# Substitutions in a nanobody against a bacterial L-dopachrome isomerase

The N-terminal methionine of the target, a bacterial L-dopachrome isomerase, lay within the binding site, along with a loop leading into a short helix and the C-terminal tail. The binder was a 120-residue nanobody. All structures and effects on binding came from a model's predictions, and none was measured.

Target sequence: MPLINIRTSATEITDTNGFLKKVSSKIAELTSKPEIYVMATLEFDAPMLFGGSSEDCCYIEVKSIGGINPSRMSNDLCMLINESLGVQKERIYINFEDIQAKNWGYNATTFG

Starting nanobody: EVQLVESGGRLVRTGGSLRLSCAASGLTGRFVFMSWFRQAPGKEREVVADILVSGGRTWHADFVKGRFTISRDNAKNTVYLQMNSLKPEDTAVYYCARGNPSDDGFPDHWGQGTQVTVSS

A model of the two together, with the target as the first chain:
Amino acid sequence: MPLINIRTSATEITDTNGFLKKVSSKIAELTSKPEIYVMATLEFDAPMLFGGSSEDCCYIEVKSIGGINPSRMSNDLCMLINESLGVQKERIYINFEDIQAKNWGYNATTFG
Amino acid sequence: EVQLVESGGRLVRTGGSLRLSCAASGLTGRFVFMSWFRQAPGKEREVVADILVSGGRTWHADFVKGRFTISRDNAKNTVYLQMNSLKPEDTAVYYCARGNPSDDGFPDHWGQGTQVTVSS
């Protein structure tokens, strides 16, 4: 039930599957949720502008049924993105959303 | 009341095998998981494997894939961790845990732990 969506203008990701595995494991750790329910998505080489600059940037959405600590998660995710994609931390936006279980559909039902 | 009782931890040689057991009570619910965690000296507790109580879907951490297998016996409400090709870095206290990931307090119940020691 954690979901992380990553969109970046970075163009050269040599191992997208390896990157996504790292992200999925990190989100499971940070949320304390079973990785079975973690979904991670990546869109790279996207047209993006931040602060009027086309220098590489990254937008991240994190949604979860609880387990969100924005300050810790922002720190750890920015480190992971910088180390993996080379995007500077000051060019990373992260939006965090705590979702009620009844509003999270899965397997033709909800978690609520 | 939920009770979790681990057993089977002992000293084994590198390359050896061991099966841990976790007897559980009160395991019902659509999204309830049983998990094995481990904690090595000076390290944080880390998840080793998960099993969904309903339906039996499993997950294993990459550092144990191909070596460890989580399973359950529905009739006995028992979860197992089969540990093969053991290495010294597998030395840890192994904990059985239970919870519903839709709750903020996941996992919500822990066993007392069982020591596994792998000698070189």

Residues were numbered sequentially along each chain, not by an antibody scheme. In the starting nanobody, which was the first working design, CDR1 reached the target's tail, CDR2 covered target Glu35 and Ile36, and CDR3 lay against target Met1, Lys33, Pro34 and Tyr37.

1. R30T replaced the CDR1 arginine that hydrogen-bonded to target Thr109 and the backbone of Thr110 and Gly112. Predicted binding trailed far behind that of the working design. The model could not place the candidate reliably, which suggested that a short, neutral side chain could not hold the target's tail as a long, positive one had.

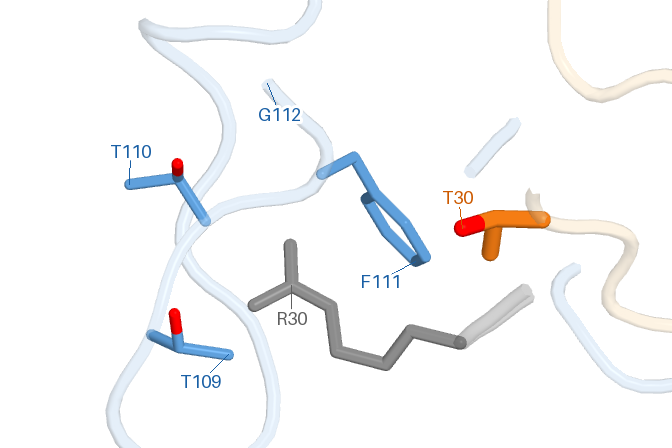
R30T laid onto the earlier design's pose, with the old side chain in gray, the new one in orange and target Thr109 to Gly112 in blue. Here and below, any dashes link polar atoms that lie close in one sampled model; a bond that most other predictions lack is treated as absent in the text.

2. S102L/D103S changed CDR3, where Ser102 grazed target Met1, Ile65, Ala101 and Phe111, and the backbone of Asp103 hydrogen-bonded to target Lys33. The pair was predicted to make the nanobody bind better, and this candidate became the working design. Leu102 packed against target Met1, Ile65 and Phe111, while Ser103 only brushed Lys33. Binder Arg30 gained a hydrogen bond to the target's Phe111 backbone, and binder Phe33 came off target Tyr37. Filling a hydrophobic patch with leucine was a plausible cause, although neither substitution was tried alone.

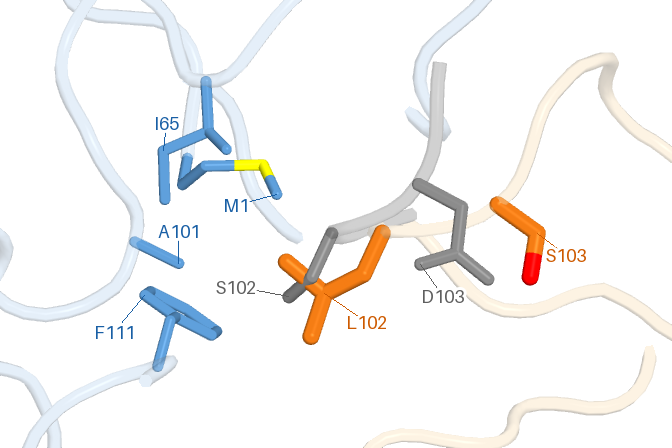
S102L/D103S with target Met1, Ile65, Ala101 and Phe111.

3. R30Q/W59R altered binder Arg30, then bonded to the target backbone from Thr110 to Gly112, and CDR2 Trp59, which rested on target Glu35 and Ile36. Per the model, the pair probably impaired recognition. Gln30 scarcely reached target Thr109, whereas Arg59 kept the packing and added a salt bridge to target Glu35. Losing the tail bonds may have outweighed that bridge, but either substitution could have been responsible.

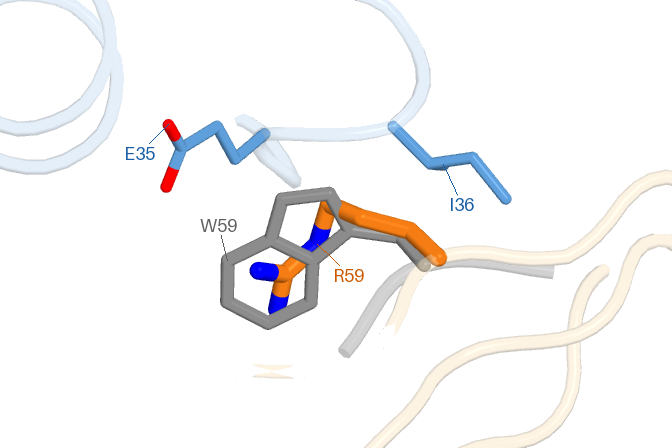
W59R with target Glu35 and Ile36.

4. F106Y added a hydroxyl to the CDR3 phenylalanine lying on target Pro34. The candidate's affinity was estimated to be close to that of the working design, and it was not kept. The tyrosine covered target Ser32 as well as Pro34, while binder Arg30 lost its bond to the target's Phe111 backbone. These small changes may have offset each other.

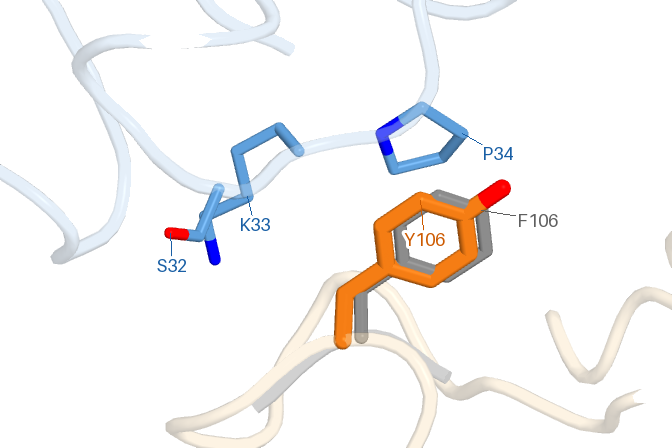
F106Y with target Ser32, Lys33 and Pro34.

5. R57A truncated a CDR2 arginine that lay against target Ile36 and hydrogen-bonded to that residue's backbone and to target Tyr106. Once it was introduced, the nanobody became a weaker binder in the model. Ala57 hardly touched Ile36, and binder Arg30 lost its bond to target Phe111. A methyl group presumably lacked the reach and hydrogen-bond donors that this position used.

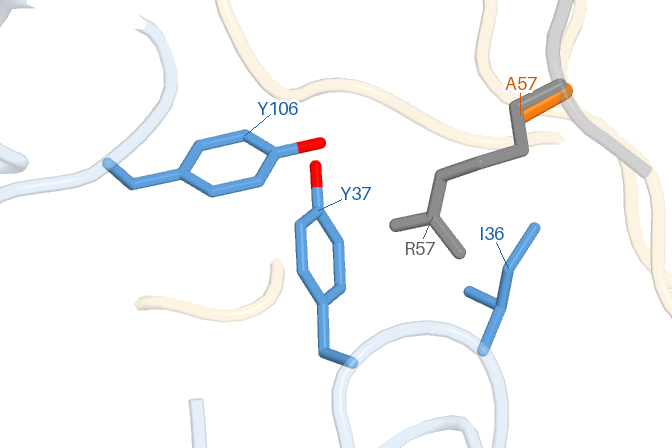
R57A with target Ile36, Tyr37 and Tyr106.

6. D50P replaced an aspartate at the start of CDR2 that made only glancing contact with target Pro34, Glu35 and Ile36. Computed binding fell far short of the working design's, and no dependable pose emerged. The aspartate's contacts did not explain this; proline may have distorted the strand supporting CDR2.

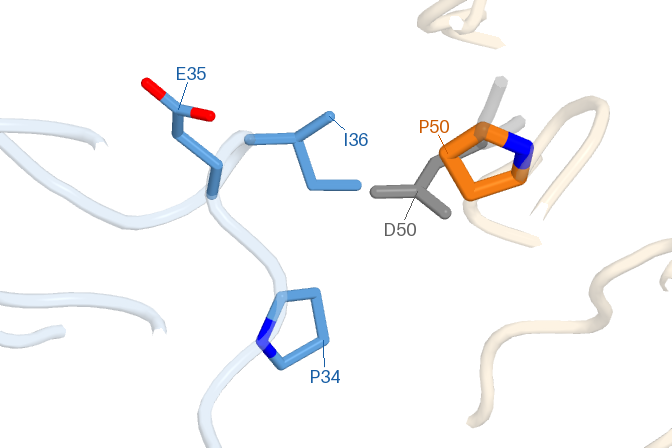
D50P with target Pro34, Glu35 and Ile36.

7. D50F put an aromatic ring in place of the same aspartate, at the edge of target Pro34 to Ile36. It was predicted to make the nanobody bind far worse. Again the model found no convincing placement. The ring may have been too bulky, or both replacements may have removed a polar group that helped to shape the nanobody.

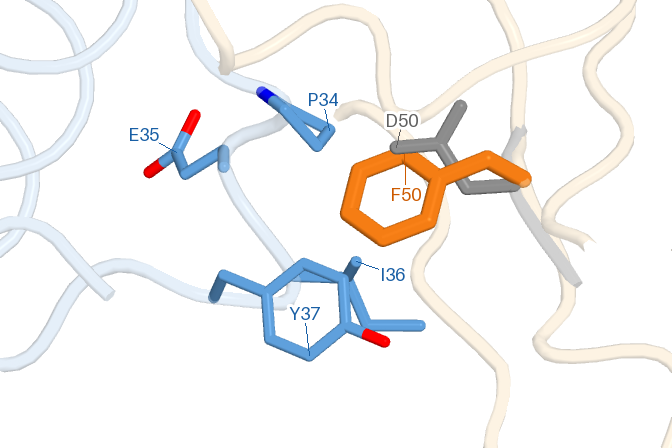
D50F laid onto the earlier design's pose, with target Pro34 to Tyr37.

8. P107A replaced a CDR3 proline that had no consistent contact with the target. Per the model, it probably enhanced recognition, and it was carried into the working design. Ala107 also stayed off the target, but neighbouring Phe106 gained packing against target Lys33, and binder Arg30 traded its bond to target Phe111 for one to Thr109. The benefit seemed indirect, perhaps because the loop settled better without proline's constraint.

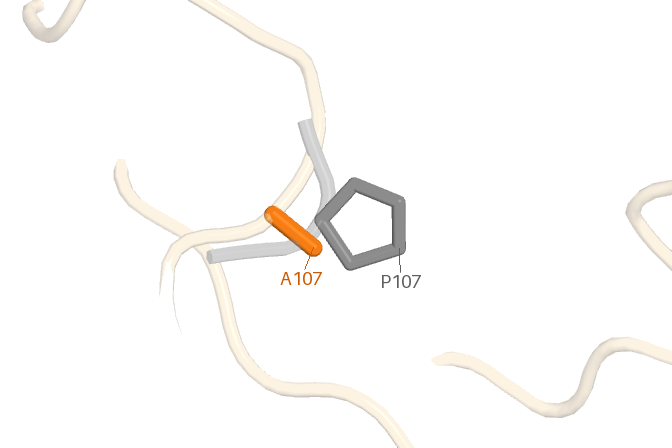
P107A, with no target residue near enough to be drawn.

9. N100D/G105S changed CDR3 Asn100, which had no lasting target contact, and Gly105, which skimmed target Ser32. Estimated affinity stayed near that of the working design, which was retained. Asp100 found no partner, Ser105 still only skimmed Ser32, and binder Arg30 lost its bond to target Thr109. Both positions appeared peripheral.

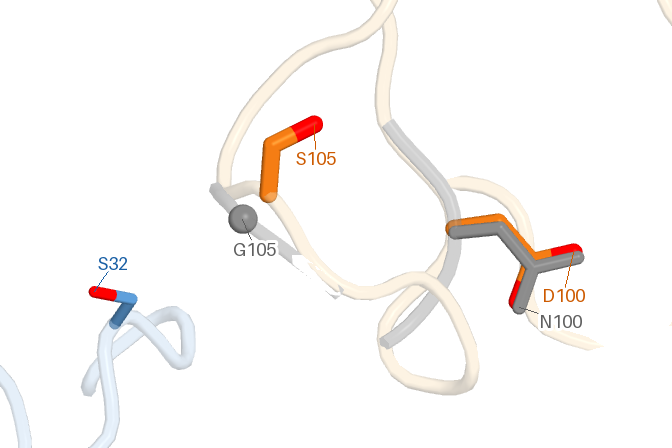
N100D/G105S with target Ser32.

10. P101G removed the CDR3 ring that nestled against target Met1, Pro34 and Tyr37, at a position whose backbone hydrogen-bonded to target Lys33. With glycine in place, the nanobody became a weaker predicted binder. The backbone bond survived but the packing vanished, and new contacts from binder Phe31 to target Thr109 and Thr110 evidently did not compensate. Proline probably supplied both nonpolar surface and rigidity.

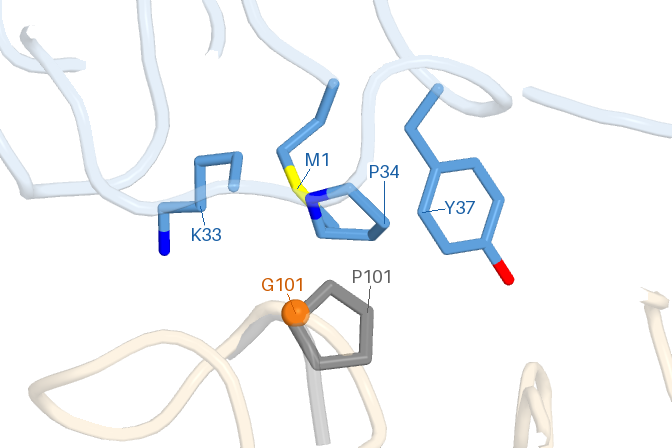
P101G with target Met1, Lys33, Pro34 and Tyr37.

11. R30K exchanged the CDR1 arginine, bonded to target Thr109 and the backbone of Thr110 and Gly112, for lysine. Modelled binding resembled that of the working design, so arginine stayed. Lys30 kept only the Thr109 bond, and binder Asp50 gained packing against target Ile36. Set beside the threonine and glutamine candidates, this suggested that length and positive charge mattered more than the exact hydrogen bonds.

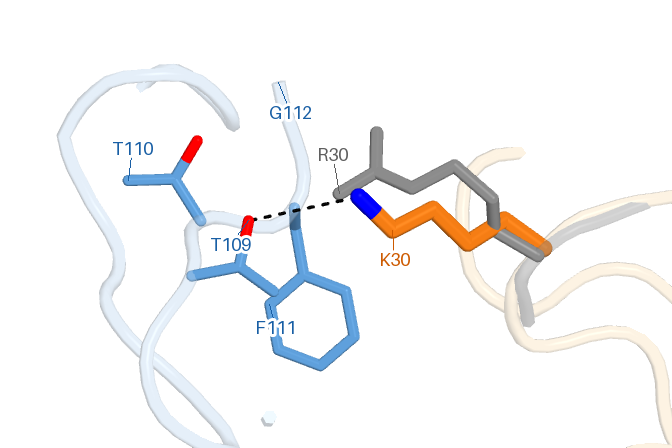
R30K with target Thr109, Thr110, Phe111 and Gly112.

12. F106Y was tried on the design carrying Ala107, in which binder Phe106 lay against target Ser32, Lys33 and Pro34. It was predicted to make the nanobody bind better and joined the working design. The tyrosine kept that packing and added a backbone-to-backbone hydrogen bond with Ser32, although bonds from binder Arg30 to target Thr109 and from binder Phe31 to target Tyr37 were lost. The new bond did not involve the hydroxyl, so the loop had probably shifted. Only P107A distinguished this candidate from candidate 4, implying that the tyrosine's value depended on its neighbour.

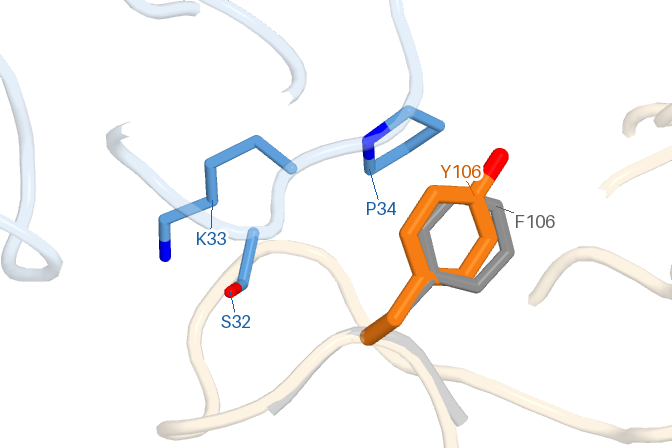
F106Y beside target Ser32, Lys33 and Pro34.

13. P101E put a charged side chain where the CDR3 proline met target Met1, Pro34 and Tyr37 and bonded through its backbone to Lys33. Per the model, it probably impaired recognition severely. Glu101 packed only against target Phe111, and binder Leu102 lost its hold on target Met1, Ile65 and Phe111, though binder Arg30 regained its bond to target Thr109. A carboxylate on this nonpolar surface likely dislodged the adjacent leucine, which glycine had not done.

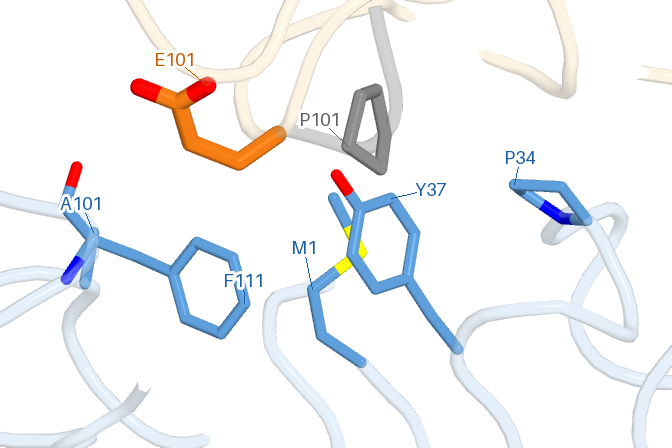
P101E with target Met1, Pro34, Tyr37, Ala101 and Phe111.

14. S54D changed a CDR2 serine that made no persistent contact with the target. Affinity was estimated to be about the same as the working design's, and the substitution was dropped. Asp54 made no steady contact either, so its charge probably faced solvent.

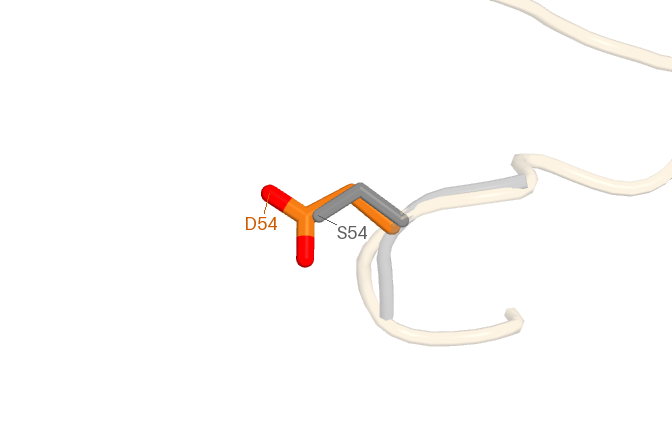
S54D, with no target residue near enough to be drawn.

15. L52D replaced the CDR2 leucine that sat against target Ile36 and Tyr37. Once it was introduced, the nanobody became a far weaker binder by prediction. Asp52 still touched both residues and even hydrogen-bonded to Tyr37, while binder Asp50 gained packing against Ile36 and binder Arg57 lost it. Burying a charge against hydrophobic side chains probably cost more than the hydrogen bond returned.

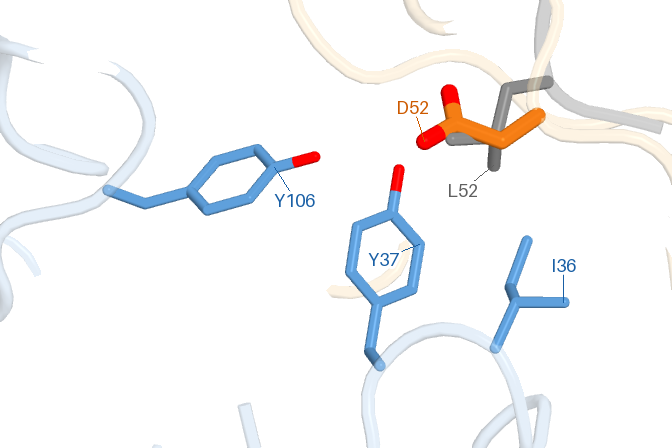
L52D with target Ile36, Tyr37 and Tyr106.

16. R57P replaced the CDR2 arginine that leaned on target Ile36 and hydrogen-bonded to its backbone. Predicted binding trailed that of the working design. Pro57 kept the packing but not the bond, while the backbone of binder Phe31 regained a bond to target Tyr37. Together with R57A, this suggested that nonpolar contact alone was insufficient here.

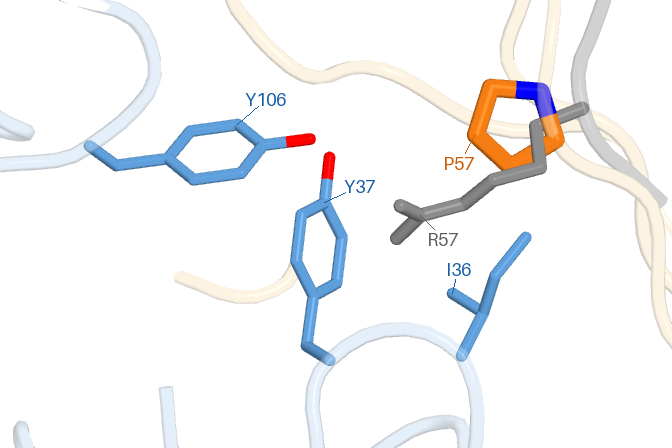
R57P with target Ile36, Tyr37 and Tyr106.

The best design overall was candidate 12, carrying S102L/D103S/F106Y/P107A. It was predicted to bind far better than the starting nanobody, and its interface was modelled with confidence.

Final nanobody: EVQLVESGGRLVRTGGSLRLSCAASGLTGRFVFMSWFRQAPGKEREVVADILVSGGRTWHADFVKGRFTISRDNAKNTVYLQMNSLKPEDTAVYYCARGNPLSDGYADHWGQGTQVTVSS

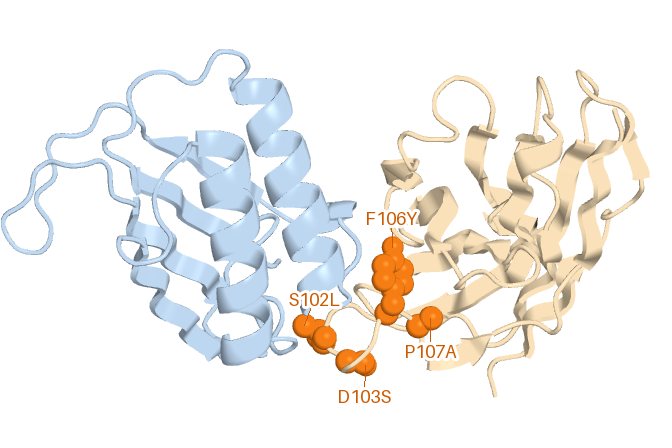
The whole final complex, with the target in pale blue, the binder in pale orange and the side chains that differ from the start as orange spheres.

Against this target, the predictions favored a nonpolar centre: binder Pro101 on target Met1, Pro34 and Tyr37, binder Leu102 (introduced together with Ser103) on target Met1, Ile65 and Phe111, and binder Leu52 on target Ile36 and Tyr37. The nanobody's Phe31, Phe33 and Trp59 added aromatic packing, though none was varied alone. Around that centre, the model preferred arginine or lysine at binder position 30 for the target's tail, arginine at 57 for the target's Ile36 backbone, and tyrosine at 106, with alanine at 107, along target Ser32 to Pro34. It disfavored acidic side chains at binder positions 52 and 101, glycine at 101, threonine at 30, alanine or proline at 57, and proline or phenylalanine in place of Asp50, however little that aspartate touched the target.